The binder covers a mixed surface on its target, an RES domain-containing protein from the PVC group of bacteria: part of a strand, a glycine-rich stretch running from helix into loop, and a neighboring patch of aromatic, aliphatic and charged side chains.

Target sequence: MPTAWRLVHKKYMHSAFSGQGARLAGGRWNAEGHAVVYTAGSLSLALLEIIVHLEFKEALKLYKAIPVDIPDSLLQSIDPAKLPDGWSASPPQPCTQFIGNCWMERLSTVALRVPSAIVPNESNYLLNPAHPEFSQIKVGEPIDLPVDPRVLERLA

Starting design, a 65-residue minibinder: MTEEQRKRLLEVLEKVGVYEEDYEKVEKVFDYYADEIDDLDDIEINALLGDVLFENNISIDFEKR

The binder's third helix supplies most of the contacts, while its second lies beside target Gln20, Leu24 and Ala25. All structures and effects on binding here are a prediction model's presumably reasonable guesses, not measurements. Each variant is made from and compared with the baseline, the best design so far, which at first is the starting design. Mutations always refer to the binder.

Problem: Binder Tyr33 touches target Tyr12, and binder Ile43 rests against target Phe56, Glu58 and Ala59. Is predicted binding lower or higher after Tyr33Ala + Ile43Tyr?

Solution: Much lower. The binder can no longer be placed reliably on the target. Losing one ring may remove support, and adding another may crowd the interface, but the effects cannot be separated.

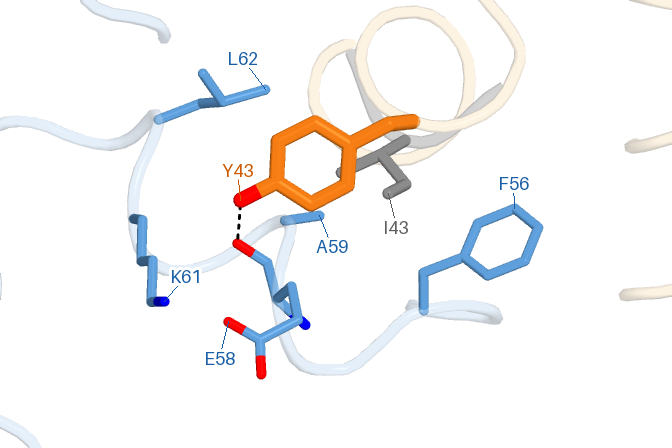
Ile43Tyr, with the old side chain gray and the new one orange, beside target Phe56, Glu58 and Ala59 in blue. Each close-up shows one of several predicted models, with close polar atoms joined by dashes; the description keeps to bonds found in a majority of the models.

Problem: Binder Asn57, in the loop after the third helix, touches target Arg28 and hydrogen-bonds to its backbone. How is predicted binding affected by Asn57His?

Solution: Positively, and this variant becomes the baseline. Histidine keeps both interactions and adds contacts with target Gly27, Tyr38 and Pro92. Its flat, polar ring probably fills more space while still serving as a hydrogen-bond partner.

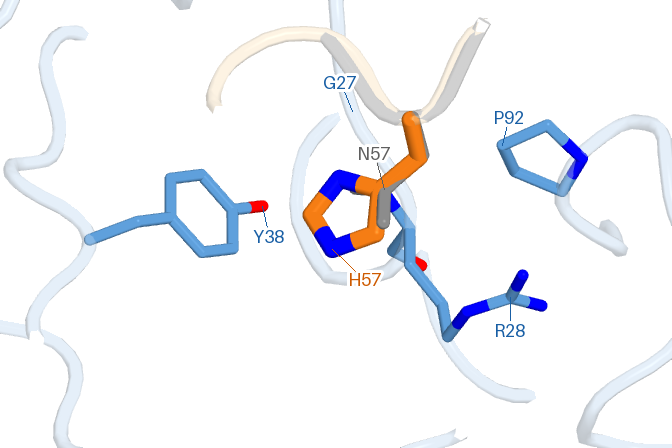
Asn57His among target Gly27, Arg28, Tyr38 and Pro92.

Problem: In the binder's tail, Ser59 hydrogen-bonds to target Ser90, and Arg65 forms a salt bridge with target Glu55. Should we expect Ser59Thr + Arg65Lys to leave binding intact, or change it?

Solution: Leave it intact, by prediction, so the baseline stays. Threonine keeps the hydrogen bond and leans on target Ser90, while lysine finds no lasting partner. The terminal salt bridge may matter little.

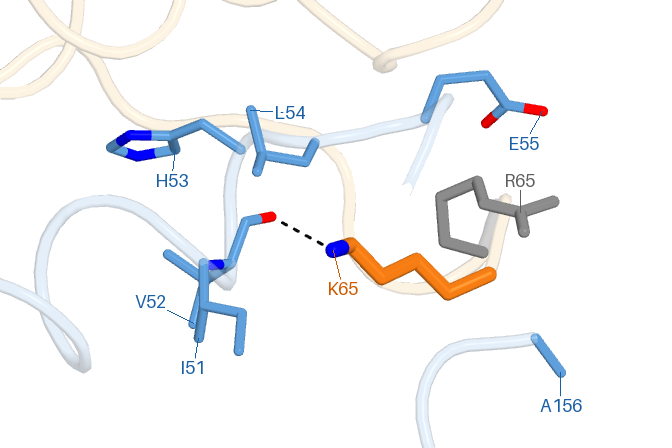
Arg65Lys near target Val52, Leu54 and Glu55.

Problem: Binder Glu55, on the third helix, lies against target Gly21 and Ala22. Is modelled binding lower or higher after Glu55Arg?

Solution: Much lower. Arginine hydrogen-bonds to the backbone of target Leu7 and Tyr38, but brings its positive charge close to target Arg6. Binder Asn56 also loses its bonds to the target backbone. Repulsion plausibly unsettles this end of the helix.

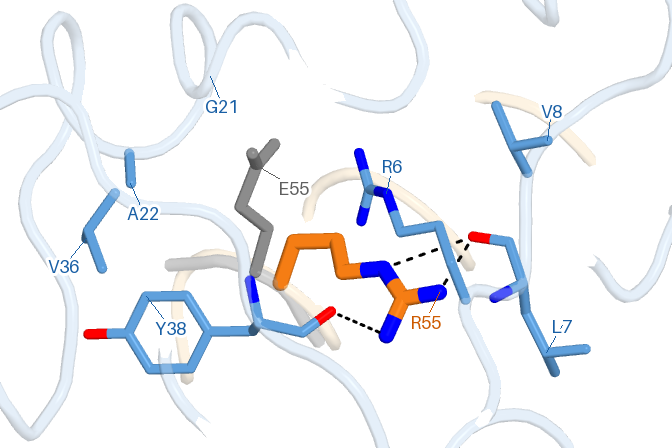
Glu55Arg near target Arg6, Leu7, Gly21 and Tyr38.

Problem: Binder Glu36, in a loop, touches target Tyr12. Binder Ala47, on the third helix, nestles among target His9, Ala59, Leu62 and Tyr63, its backbone hydrogen-bonded to that tyrosine. How is predicted binding affected by Glu36Val + Ala47Ile?

Solution: Very negatively. Both new side chains keep the same neighbors, but the hydrogen bond disappears. Branched isoleucine may hold the helix away from the target, though valine could share the blame.

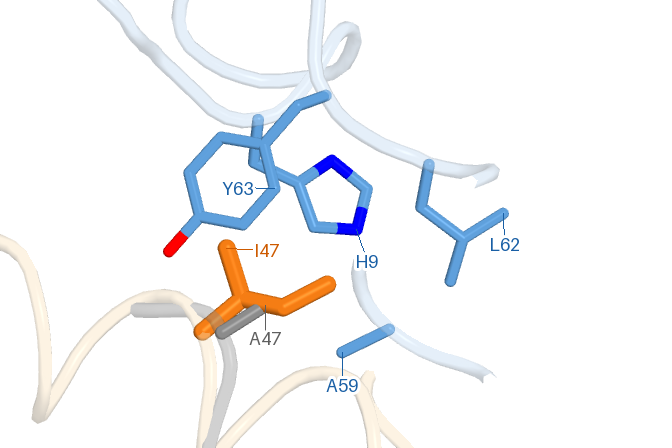
Ala47Ile among target His9, Ala59, Leu62 and Tyr63.

Problem: Binder Ala47 offers those same target residues just a methyl side chain. Should we expect Ala47Asn alone to preserve binding, or change it?

Solution: Change it, much for the worse in the model. Asparagine retains the local contacts, but binder Ile43 parts from target Phe56 and binder Glu44 from target Leu62. Both replacements tried here are larger than alanine, which suggests there is little room.

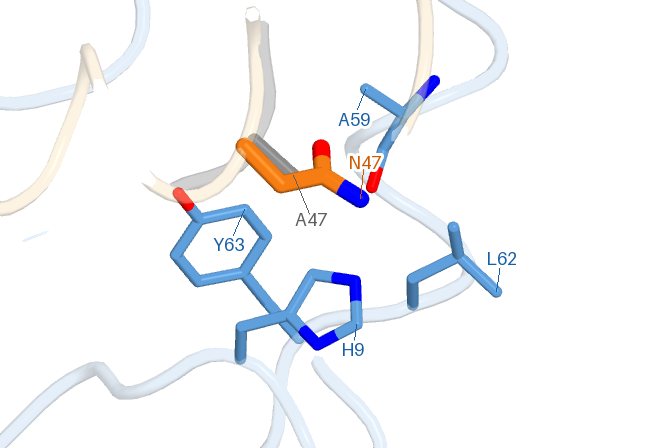
Ala47Asn among target His9, Ala59, Leu62 and Tyr63.

Problem: Binder Glu36 touches target Tyr12. Binder Asn56, ending the third helix, touches target Ala25 and hydrogen-bonds to the backbone of target Gly21 and Gly26. Is computed binding lower or higher after Glu36Arg + Asn56Asp?

Solution: Far lower. Arginine adds a hydrogen bond to target His14 and aspartate pairs with target Arg28, but the glycine bonds vanish. Unlike asparagine, aspartate has no side-chain hydrogen-bond donor, a plausible cause that this pair cannot isolate.

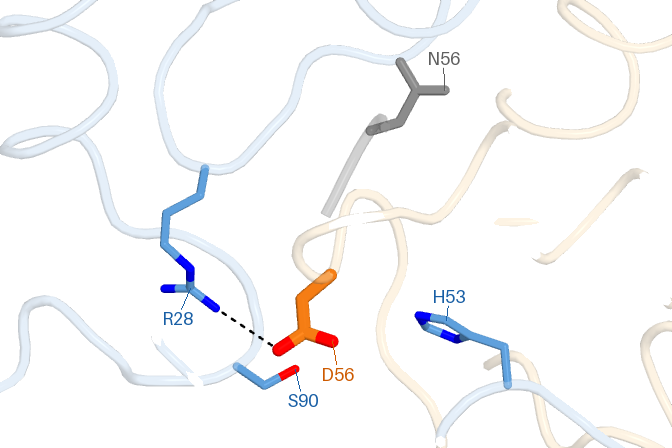
Asn56Asp near target Arg28, His53 and Ser90, with the old binder laid onto the new pose.

Problem: Binder Glu36 carries a negative charge beside the ring of target Tyr12. How is predicted binding affected by Glu36Leu alone?

Solution: Negatively. Leucine still touches the tyrosine, and binder Ile37 gains contact with target Lys11 and Tyr12, so the contacts do not explain the decline. The earlier mutations at binder position 36 may therefore have carried costs of their own.

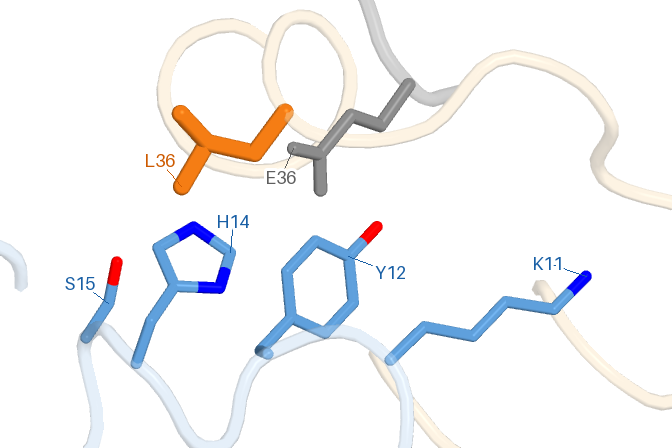
Glu36Leu near target Lys11, Tyr12 and His14.

Problem: Binder Tyr32, on the second helix, rests on target Gln20 and Leu24. Should we expect Tyr32Phe to leave binding intact, or change it?

Solution: Leave it intact, the model suggests, and the baseline keeps tyrosine. Phenylalanine touches the same residues, so the ring seems to do the work here without needing the hydroxyl.

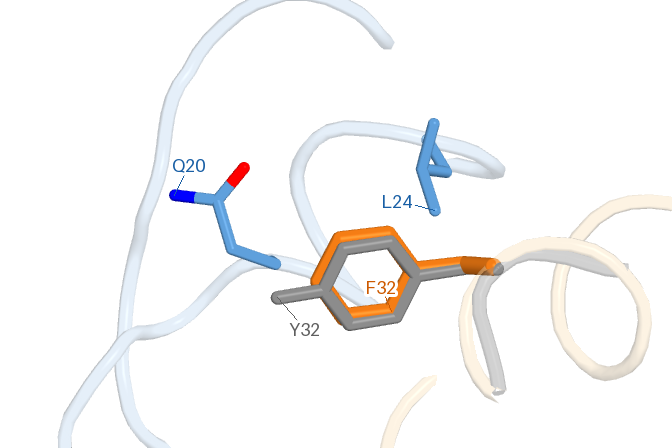
Tyr32Phe beside target Gln20 and Leu24.

Problem: Binder Asn46, on the third helix, fits against a target loop and hydrogen-bonds to its backbone at His53, Glu55 and Phe56. Is predicted binding lower or higher after Asn46Phe?

Solution: Lower. The new ring touches only target Phe56, and the binder's first helix loses contact with target His53 and Glu55. Hydrophobic bulk apparently cannot replace an amide that satisfies the loop's polar backbone.

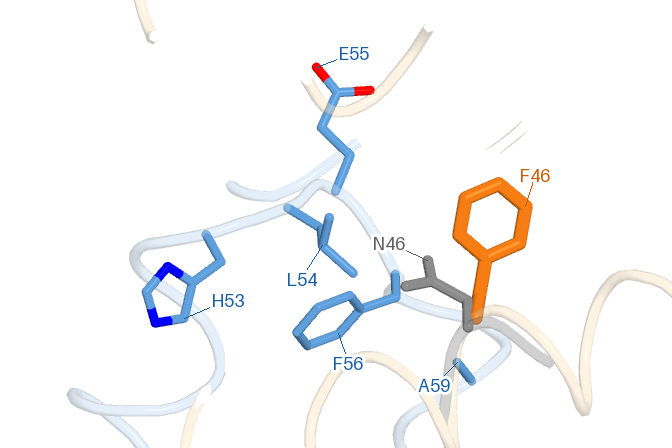
Asn46Phe beside target His53, Leu54, Glu55 and Phe56.

Problem: Binder Arg65 ends the chain and pairs with target Glu55. How is modelled binding affected by Arg65Lys alone?

Solution: It isn't, really, and arginine stays. Lysine makes no persistent contact, while binder Glu36 gains a hydrogen bond to target His14. An exposed salt bridge at a chain end is probably worth little, and the earlier Ser59Thr now looks roughly neutral too.

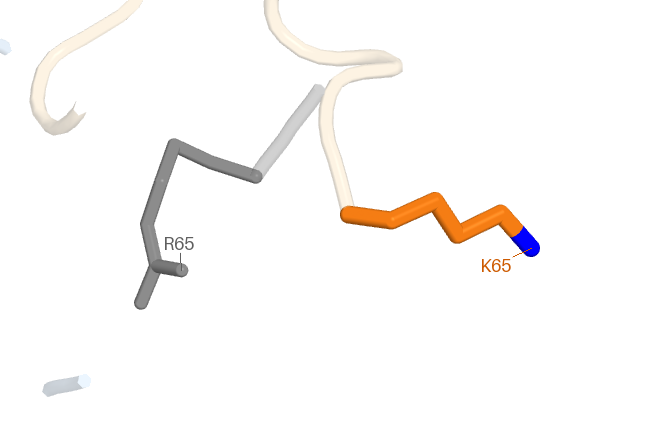
Arg65Lys, with the old binder laid onto the new pose and no target residue close enough to draw.

Problem: Binder Lys25, on the second helix, touches target Ala25, while binder Asn46 bonds to the backbone of the target loop. Should we expect Lys25Phe + Asn46Tyr to preserve binding, or change it?

Solution: Change it, with a far worse prediction and no dependable arrangement of the complex. Tyrosine may repeat the trouble phenylalanine has at binder position 46, but Lys25Phe could also contribute.

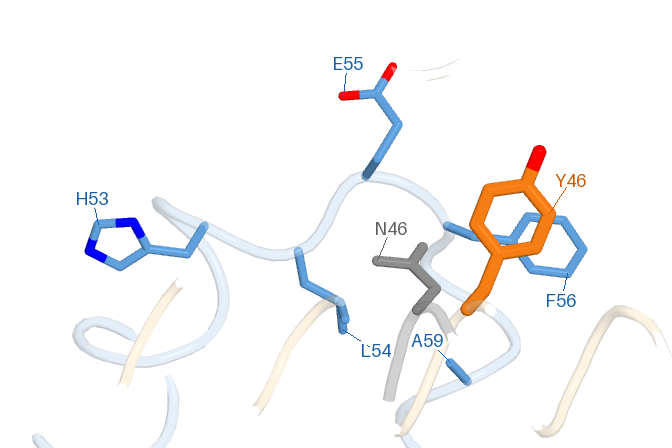
Asn46Tyr beside target His53, Leu54, Glu55 and Phe56.

Problem: Binder Lys28, on the second helix, bonds to the backbone of target Leu24 and forms a salt bridge with target Glu32. Binder Glu55 touches target Gly21 and Ala22. Is computed binding lower or higher after Lys28Ala + Glu55Gln?

Solution: Lower. Alanine only grazes target Leu24. Glutamine meets target Arg6 and Tyr38, bonding to the latter's backbone. The cost may come from losing lysine's interactions, removing a negative charge near target Arg6, or both.

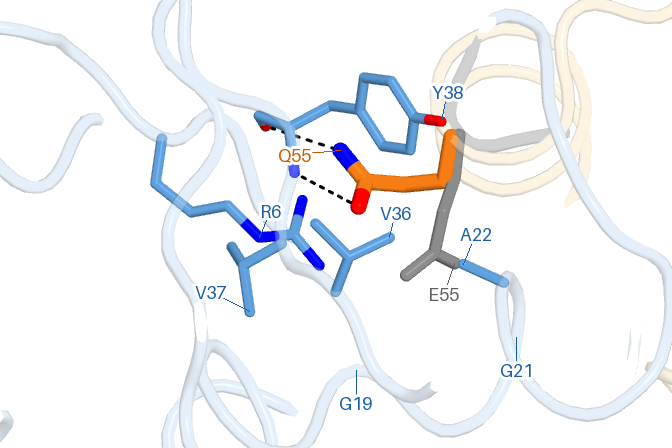
Glu55Gln near target Arg6, Gly21, Ala22 and Tyr38.

Problem: The amide of binder Asn46 reaches the backbone of target His53, Glu55 and Phe56. How is predicted binding affected by Asn46Gln, which lengthens the side chain by one carbon?

Solution: Negatively. Of those bonds, only the one to target Phe56 survives, and binder Ala47 loses touch with target Ala59. Together with the aromatic variants, this suggests that the site needs both the amide and asparagine's exact reach.

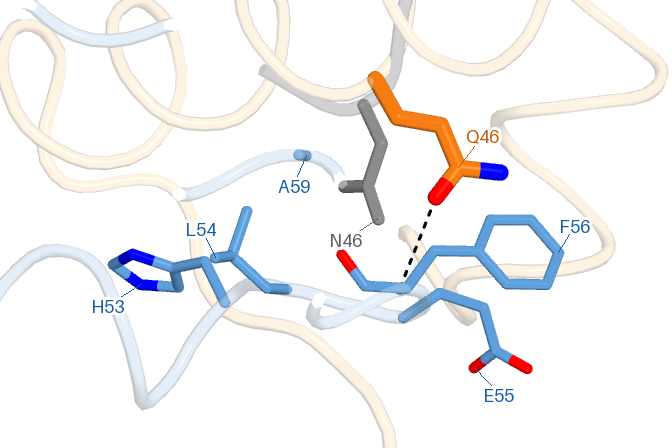
Asn46Gln beside target His53, Glu55, Phe56 and Ala59.

Problem: On the binder's third helix, Ile43 touches target Phe56, Glu58 and Ala59, and binder Asp51 forms a salt bridge with target Arg6. Should we expect Ile43Lys + Asp51Asn to leave binding intact, or change it?

Solution: Leave it intact, as computed, so neither is kept. Lysine still lies along target Phe56 and Glu58. Asparagine bonds to the backbone of target Leu7 and His9, while binder Glu55 takes over the bridge to target Arg6. Gains and losses may cancel.

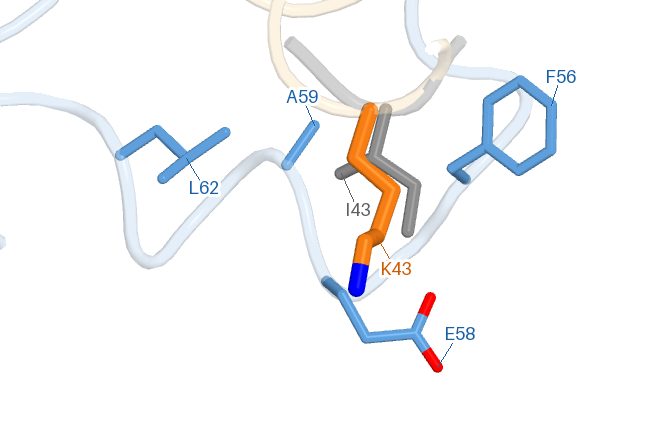
Ile43Lys beside target Phe56, Glu58 and Ala59.

Problem: Binder Ile37, in a loop, only brushes target Tyr12, and binder Asp51 pairs with target Arg6. Is predicted binding lower or higher after Ile37Lys + Asp51Gln?

Solution: Higher, and both join Asn57His in the baseline. Lysine has no stable target partner, whereas glutamine lies against target Val8 and bonds to the backbone of target His9. The binder's second helix also gains contacts with target Ser15, Ser18 and Leu24. Glutamine's reach to the strand may help, but neither mutation is tested alone.

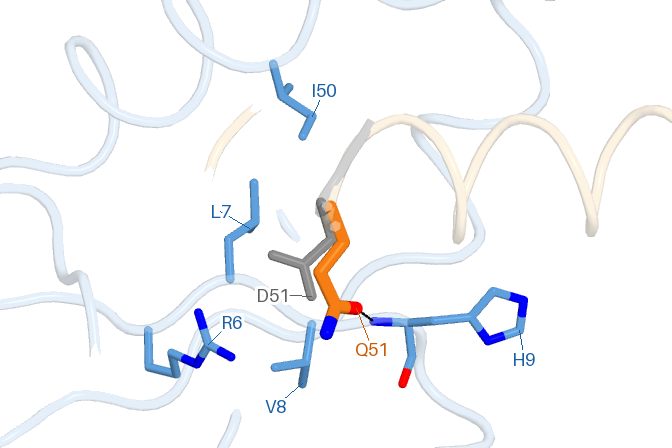
Asp51Gln near target Arg6, Val8 and His9.

Problem: Binder His57 touches target Gly27, Arg28, Tyr38 and Pro92, and bonds to that arginine's backbone. How is modelled binding affected by His57Ile?

Solution: Very negatively. Isoleucine makes only glancing contact with target Arg28 and Pro92, and binder Lys28 loses its salt bridge. The site probably calls for the hydrogen bond that both asparagine and histidine provide, and fits a flat ring better than a branched hydrocarbon.

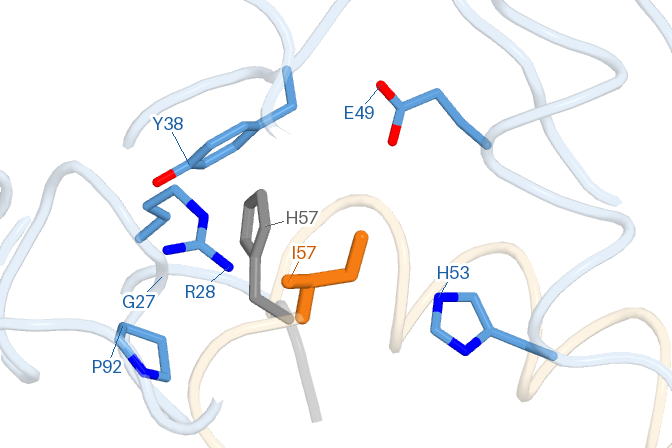
His57Ile among target Gly27, Arg28, Tyr38 and Pro92.

Problem: Binder Asn56 touches target Ala25 and bonds to the backbone of target Gly21 and Gly26. Should we expect Asn56Phe to preserve binding, or change it?

Solution: Change it, much for the worse by prediction. Phenylalanine keeps the alanine contact but loses the hydrogen bonds, as aspartate does. This glycine-rich stretch seems to need a partner for its exposed backbone.

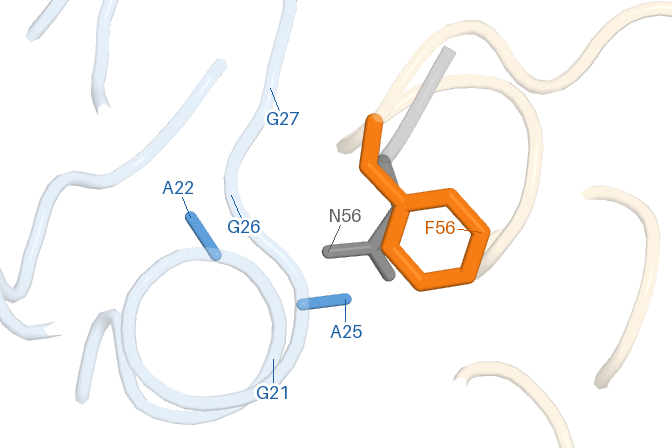
Asn56Phe beside target Gly21, Ala25 and Gly26.

Problem: Binder Gln51 rests on target Val8 and bonds to the backbone of target His9. Is computed binding lower or higher after Gln51Ser?

Solution: Far lower. Serine only skims target Leu7, Val8, His9, Ile50 and Tyr63. It is probably too short to make the polar contacts with the strand that aspartate, asparagine and glutamine each manage.

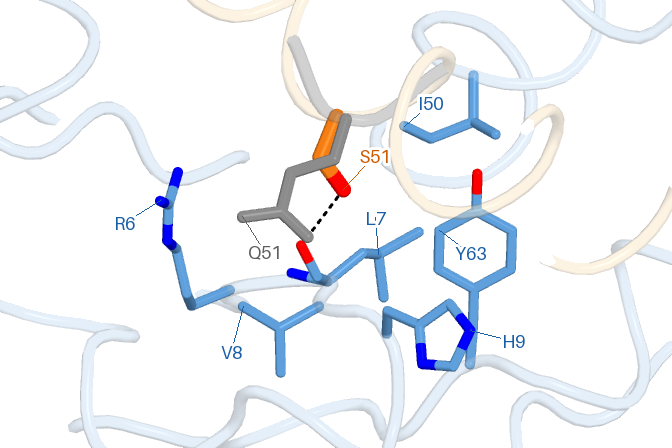
Gln51Ser near target Leu7, Val8, His9 and Tyr63.

The best design overall carries Ile37Lys + Asp51Gln + Asn57His. It is predicted to bind far better than the starting design, and its interface is modelled with confidence.

Final sequence: MTEEQRKRLLEVLEKVGVYEEDYEKVEKVFDYYADEKDDLDDIEINALLGQVLFENHISIDFEKR

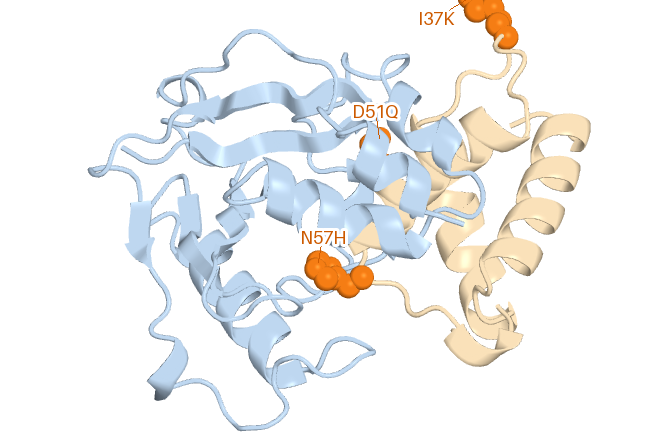
The whole final complex, with the target pale blue, the binder pale orange and the side chains that differ from the start as orange spheres.

The predictions favor a binder whose third helix and following loop present well-fitted polar side chains to the target's backbone. That means asparagine at binder position 46 for the target loop from His53 to Phe56, asparagine at 56 for target Gly21 and Gly26, and histidine at 57 for target Arg28 and its neighbors. At binder position 51 they favor enough reach to meet the target strand, as glutamine has, although its gain is seen only together with Ile37Lys.

Around that core, they favor a small alanine at binder position 47 and glutamate at 55, near target Arg6. Binder Glu36 is worth keeping for reasons the contacts leave unclear, as perhaps is binder Lys28, opposite target Glu32. The binder appears to tolerate phenylalanine at 32, threonine at 59, lysine at 65 and, at least alongside Asp51Asn, lysine at 43.

The predictions argue against extra bulk at binder position 47, a positive charge beside target Arg6, a side chain as short as serine at 51, and hydrophobic replacements at 46, 56 or 57. Where a side chain already bonds to the target's backbone, even a conservative mutation can lower predicted binding.